# Mutating a minibinder against Cas2

The target is the CRISPR-associated endoribonuclease Cas2 from Thermoprotei.

Target sequence: MRVLVIYDISDNAIRSKLADDLIRLGLTRIQRSAFMGYINSSRWKDLVRVCQRWCRGPNDVIHIVPLCDYDWRKVRVFGRPYSHKPLGSGVITYV

Starting binder: NDSPEEEAFMSRHSMSRAQMARLARHLATVLRGLEEDLREGEESGALSPEESAARRRIIRLFRAMIAVLRAHRDEPTLTYAEFQRAKARELQ

Here is the predicted structure of the unmutated complex.
């Protein structure tokens, strides 16, 4: 399943841990607080657990937005995602 | 094509009016950042035509999602299945 994960997390340390876990799940950062990519159905529960783990503050919000599978061939992530500080190699994800 | 389990999940789960509004606001905030990044990248010459096109496709996706949420803002609920179908129509 292709997903968009967007969030507003107040605590910097928690926000960084969420981002690290989303990268570990294979998602690509497309903006400071937005990730997009493919999650197979066996990893869907892991994505939910990661989001539940880090959504802690009274004003914290995480949206997991499922995208239709037929859309993923039309939506590609090229180039370097937005980042003031790269979290890794800056890998370009093709779909 | 979604699996039967995914389709059943999307049909049974819905957004309230408040959840739709919150999602639309967050999508709009991300969209503004994506648009600014694209403008800056194109003005600086840092983006290839392929990179610019890929970013415009993502921006179009965000605009479609926001348009659907706003069009349904007076509905008491919107299922994820309805949301995905309406988004697909918007992108055609």
């Amino acid at each position: 399943m292709r997903v968009l994960v967007i969030y507003d997390i107040s605590d910097n340390a928690i926000r960084s841990k969420l981002a690290d876990d989303l990268i570990r799940l294979g998602l690509t950062r497309i903006q400071r607080s937005a990730f997009m990519g493919y999650i197979n159905s066996s990893r869907w529960k892991d994505l939910v657990r990661v989001c539940q783990r880090w959504c802690r503050g009274p004003n914290d919000v995480i949206h997991i937005v499922p995208l239709c599978d037929y859309d993923w061939r039309k939506v590609r992530v090229f180039g370097r995602p937005y980042s003031h500080k790269p979290l890794g190699s800056g890998v370009i994800t093709y779909v | 094509n979604d699996s039967p389990e995914e389709e059943a999940f999307m049909s049974r789960h819905s957004m309230s009016r408040a959840q739709m509004a919150r999602l639309a606001r967050h999508l709009a905030t991300v969209l503004r950042g994506l648009e600014e990044d694209l403008r800056e990248g194109e003005e600086s010459g840092a983006l290839s035509p392929e990179e610019s096109a890929a970013r415009r496709r993502i921006i179009r996706l965000f605009r479609a999602m926001i348009a659907v949420l706003r069009a349904h803002r007076d509905e008491p609920t919107l299922t994820y299945a309805e949301f995905q179908r309406a988004k697909a129509r918007e992108l055609q």

Every structure and every effect on binding described here is a computational prediction, not a measurement.

## R22S+V30T

Does R22S+V30T make the starting binder attach better?

Result: Yes, it is predicted to attach far better. In binder helix 2, R22 lies against target V61, while the much smaller serine hydrogen-bonds to target H63. Binder V30 touches target Q31 and A34, and threonine keeps the Q31 contact as the binder shifts. This mutant alone cannot divide the credit. Both mutations carry forward into the incumbent, the best design so far.

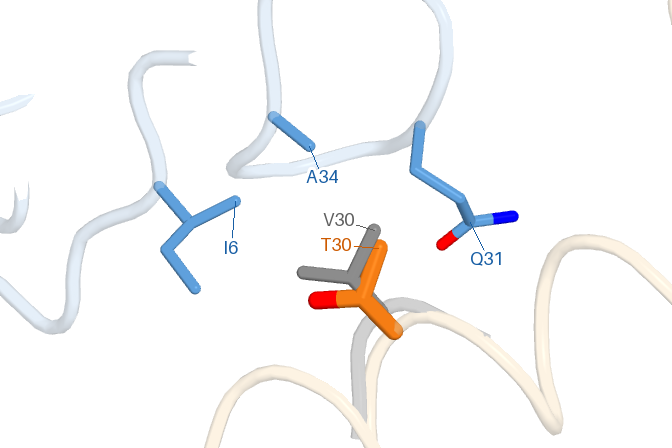
V30T with the old binder laid onto the new pose: old side chain gray, new one orange, and target I6, Q31 and A34 blue. Throughout, dashed lines are the polar contacts of just the one model drawn; a bond that most other predictions lack is treated as absent in the text.

## T30S+I58A

Would swapping in T30S+I58A be an upgrade?

Result: No, a large predicted downgrade. Without threonine's methyl group, binder position 30 only grazes target Q31. In helix 3, A58 settles against target M36, which I58 only brushed before the binder moved. Removing carbon from both side chains may loosen the fit, though either mutation could be responsible.

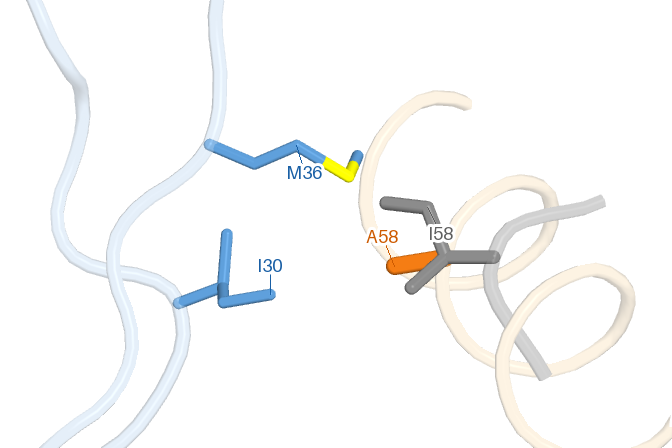
I58A beside target I30 and M36.

## L23H

How does L23H compare with the incumbent?

Result: Its predicted affinity falls far short. L23, in binder helix 2, rests on target H63 and V65. With histidine, the binder has no reliable modelled placement, suggesting that a polar ring is a poor substitute for leucine on this patch.

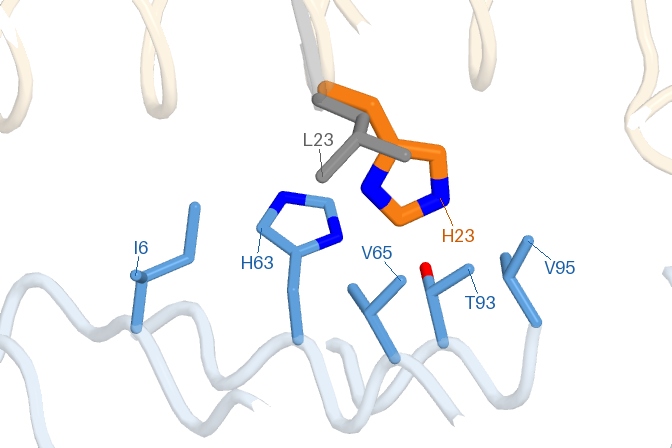
L23H laid onto the earlier pose, near target I6, H63 and V65.

## F83M

Does the binder attach better after F83M?

Result: No, it is predicted to attach far less well. F83, in binder helix 4, only skims target V65, yet methionine leaves the pose uncertain. That light contact does not explain the loss; perhaps the rigid ring supports the binder's own fold.

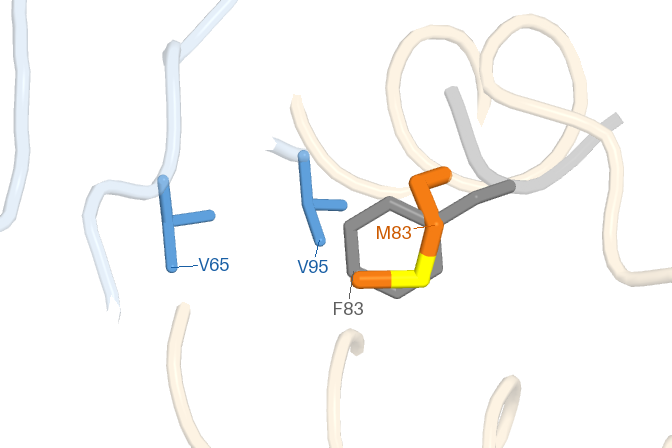
F83M laid onto the earlier pose, with target V65 and V95.

## E6D

Suppose we swap in E6D. Is that an upgrade?

Result: Yes, a predicted upgrade, and E6D joins the incumbent. This helix 1 side chain shortens but keeps its negative charge, and neither version touches the target consistently here. The binder shifts, and its G33 backbone loses a hydrogen bond to target Q31. The contacts leave the gain unexplained.

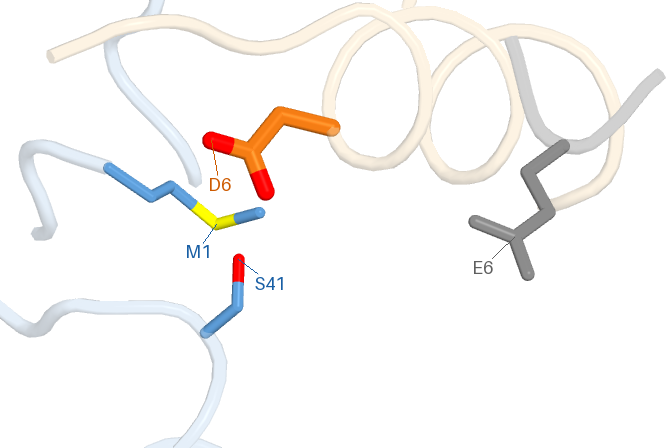
E6D near target M1 and S41, with the old binder laid onto the new pose.

## S22R

How does S22R measure up against the incumbent?

Result: It falls far short in predicted affinity. Restoring arginine trades serine's hydrogen bond to target H63 for contact with target V61. New contacts elsewhere, including a hydrogen bond from binder H26 to target H63, do not compensate. This reversal isolates position 22, where a small polar side chain appears to suit the site much better than a long, charged one.

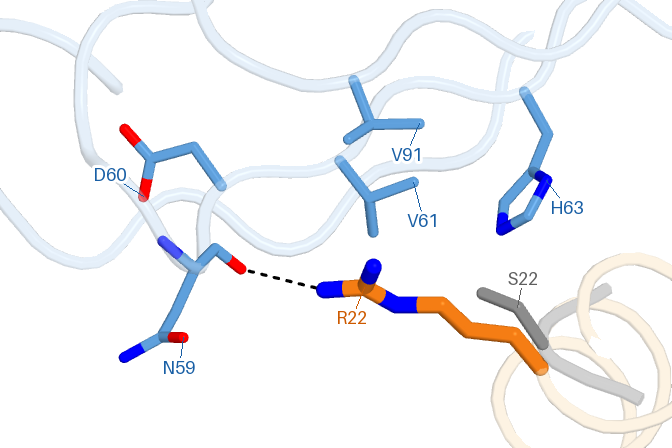
S22R among target D60, V61 and H63.

## E50K

Does E50K help the binder attach?

Result: No, predicted binding is about as before, and E50 stays. Neither glutamate nor lysine at this helix 3 position keeps a contact with the target, which probably explains why reversing the charge matters so little.

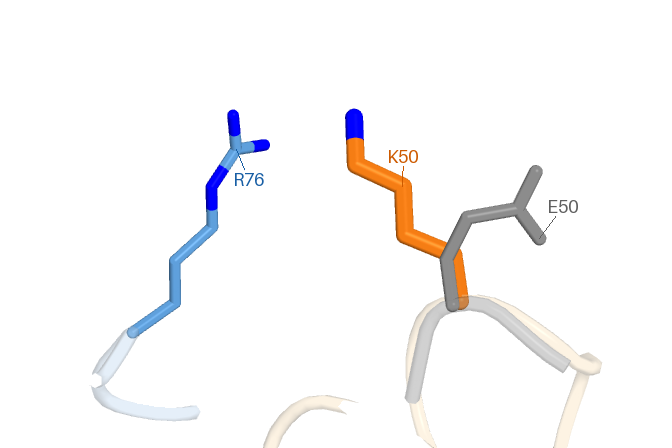
E50K with target R76.

## H26F+A88P

Would H26F+A88P be an upgrade for binding?

Result: No, a large predicted downgrade, with no dependable pose. H26, in binder helix 2, touches target V61 and hydrogen-bonds to target D8, a bond phenylalanine's ring cannot make. Binder A88 has no lasting target contact, but proline could disrupt helix 4. Either mutation might do the damage.

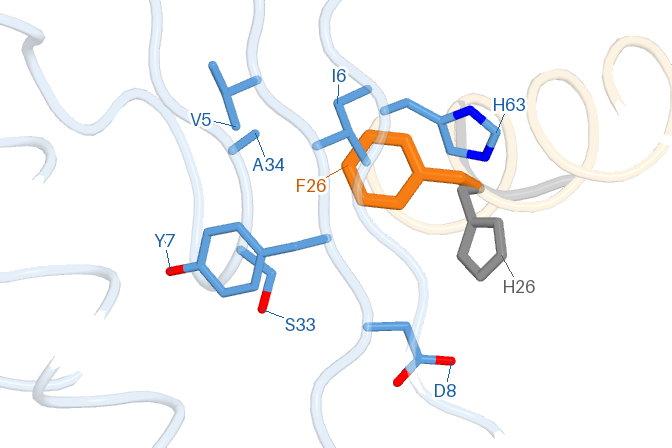
H26F laid onto the earlier pose, near target I6, D8 and H63.

## L34K

Where does L34K stand relative to the incumbent?

Result: Far behind in predicted affinity. L34, in binder helix 2, nestles against target I30 and Q31, and the lysine mutant cannot be placed with confidence. A likely reason is the cost of pulling a charge out of water into a spot that suits a hydrophobic side chain.

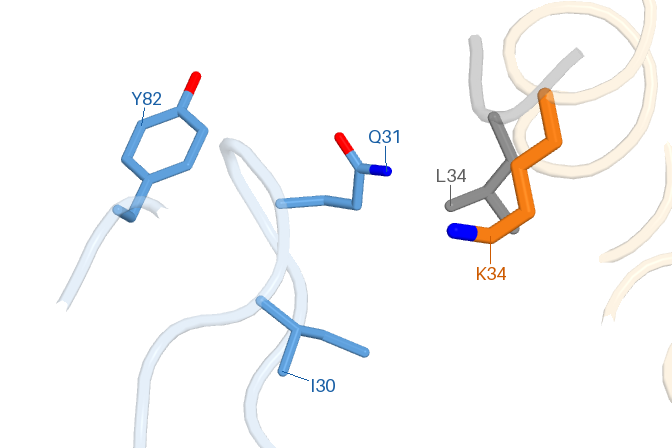
L34K beside target I30, Q31 and Y82.

## L23F

Does the binder hold on better with L23F?

Result: No, its predicted hold is far weaker. Phenylalanine keeps leucine's contacts with target H63 and V65 and also reaches target I6. But the binder shifts, taking its H26 off target V61 and its L27 off target I6. Together with L23H, this suggests that leucine's shape matters and a ring fits poorly.

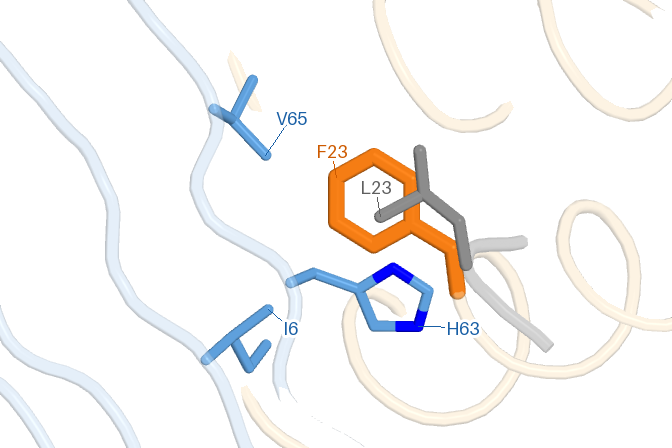
L23F against target I6, H63 and V65.

## Q84N

Suppose Q84N goes in. Is binding upgraded?

Result: Yes, a predicted upgrade, and the incumbent takes on Q84N. In binder helix 4, Q84 hydrogen-bonds to the backbone of target P66. Asparagine bonds to the target backbone at both P66 and C68 and sits against L67 and C68, so the shorter amide seems to fit this stretch more closely. As the pose adjusts, binder F9 meets target M1 and binder L61 meets target M36, although binder D2 nears the similarly charged target D69.

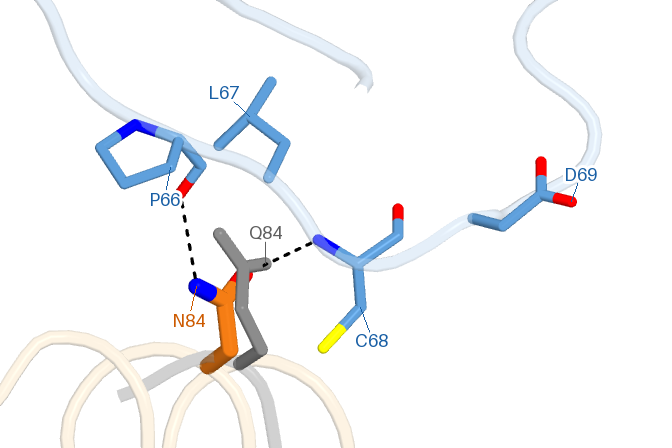
Q84N alongside target P66, L67, C68 and D69.

## L34K+K87F

How does L34K+K87F compare with the incumbent?

Result: It falls far short in predicted binding. Binder K34 keeps leucine's contact with target Q31 and adds a hydrogen bond to the backbone of target I30. In helix 4, F87 only brushes target L67, much as lysine did. Given its earlier result alone, L34K is the likelier culprit: a new hydrogen bond need not repay the cost of burying a charge.

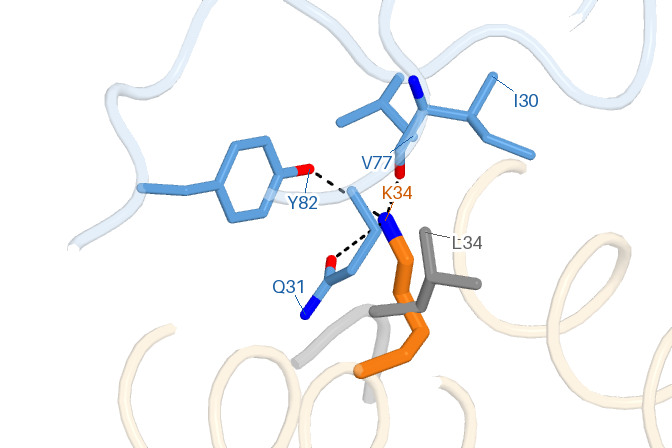
L34K with target I30, Q31, V77 and Y82.

## D6Y+K87V

Does D6Y+K87V improve attachment?

Result: No, it is predicted to be about as before, so neither mutation is kept. Binder D6 by now touches target M1. Tyrosine keeps that contact, reaches target P66 and hydrogen-bonds to the target backbone at R2 and L67. Binder position 87 goes from skimming target L67 and C68 to resting on Y70. These gains may be offset as binder D2 leaves target C68 and binder L61 leaves target M36.

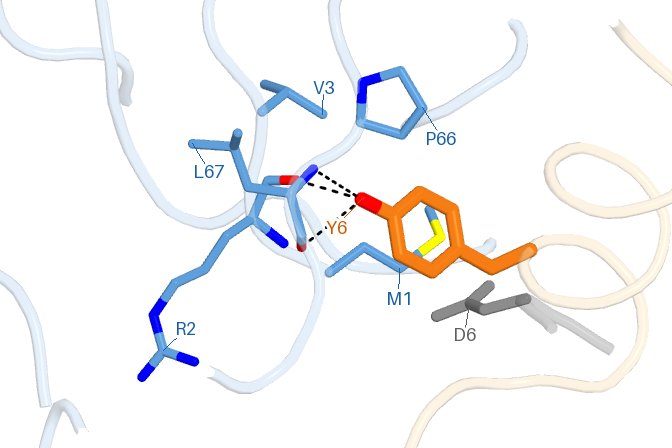
D6Y near target M1, R2, P66 and L67, with the old binder laid onto the new pose.

## Y80L

Would swapping in Y80L be a step up?

Result: No, a predicted step down. Y80, in binder helix 4, covers target V65 and P66. Leucine keeps P66 but exchanges V65 for target Y94 as the binder moves. The broad aromatic ring plausibly spans this nonpolar stretch better.

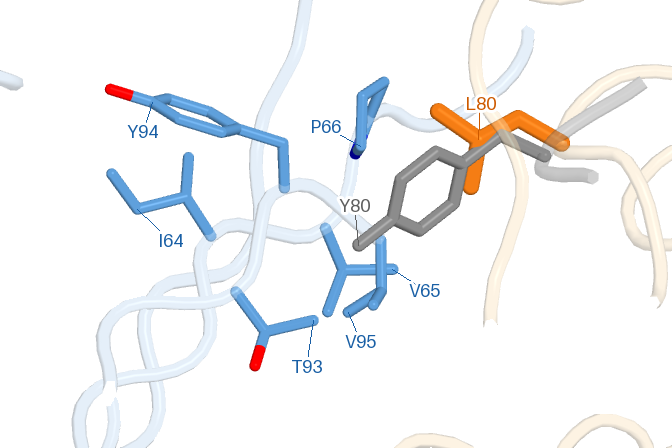
Y80L beside target V65, P66 and Y94.

## D6E+Q19R

How does D6E+Q19R fare against the incumbent?

Result: Its predicted affinity is far lower. Glutamate at binder position 6 loses aspartate's contact with target M1, while position 19, in helix 2, only grazes target H63 with either side chain. Binder N84 also slips off target L67. The loss agrees with the earlier preference for aspartate over glutamate, but Q19R may share the blame.

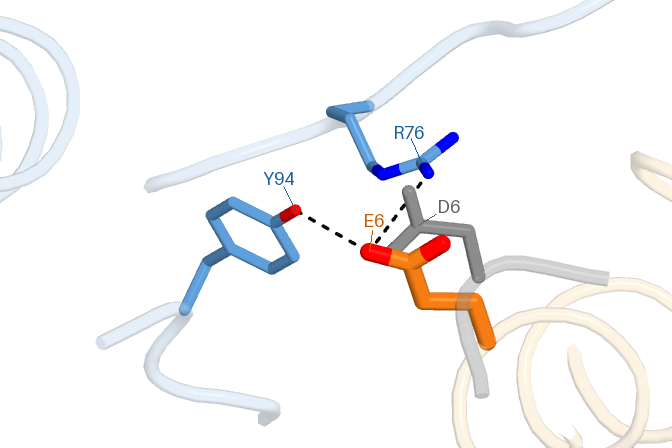
D6E with target R76 and Y94, the old binder laid onto the new pose.

## R55W

Does the binder attach better after R55W?

Result: No, predicted attachment is much the same, and R55 stays. This helix 3 arginine leans on target F78, whereas tryptophan makes only glancing contact with target R80. The binder's G33 backbone gains a hydrogen bond to target Q31, which may balance the lost packing.

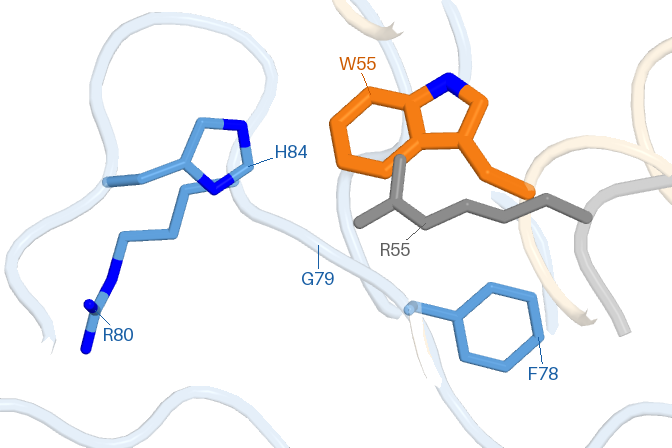
R55W near target F78, R80 and H84.

## E50L

Suppose we swap in E50L. Would that be an upgrade?

Result: No, the prediction is more of a wash, and the incumbent stands. Like glutamate and lysine, leucine finds no regular target partner from this spot in helix 3. Binder L61 loses touch with target M36, apparently at little cost.

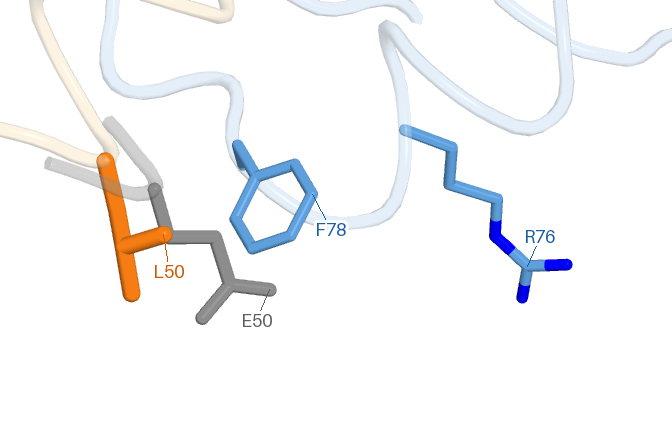
E50L with target R76 and F78.

## The overall best: E6D+R22S+V30T+Q84N

The highest-ranked design in this series is predicted to bind far better than the start, and its interface is modelled with confidence.

Final binder: NDSPEDEAFMSRHSMSRAQMASLARHLATTLRGLEEDLREGEESGALSPEESAARRRIIRLFRAMIAVLRAHRDEPTLTYAEFNRAKARELQ

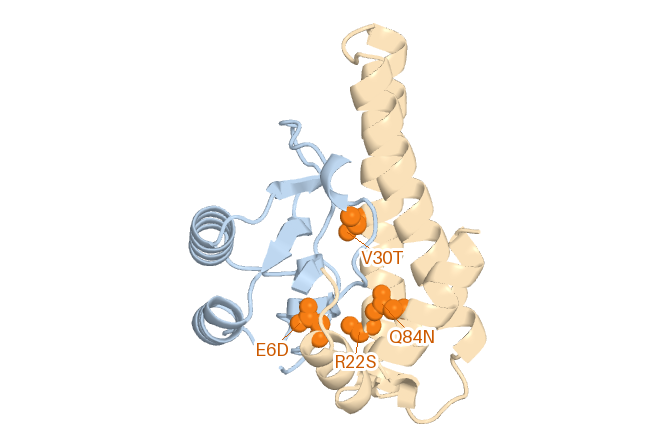
The final complex, with the target pale blue, the binder pale orange and side chains that differ from the start as orange spheres.

## What this target wants from a binder

The predictions favor closely fitted side chains along binder helix 2, which lies against the target's strands. Position 22 does best with a small hydrogen-bonding partner for target H63. Leucine is preferred at 23, against target H63 and V65, and at 34, against target Q31. Binder H26 meets target I6, D8 and V61, and binder T30 meets target I6 and Q31. Both look worth keeping, though neither is mutated alone.

In helix 4, the predictions favor aromatic rings at 80 and 83, around target V65, and a short amide at 84 that bonds to the target backbone at P66 and C68. In helix 1, aspartate beats glutamate at 6, beside target M1. Helix 3 supplies hydrophobic contacts from I58, L61, F62 and M65 to target L4, I30 and M36, while positions 50 and 55 tolerate the replacements tried.

The choices to avoid are arginine at binder position 22, rings at 23, lysine at 34 and giving up the rings at 80 or 83. Extra bulk and extra contacts do not reliably improve predicted binding here, and a shorter side chain with the same chemistry sometimes does.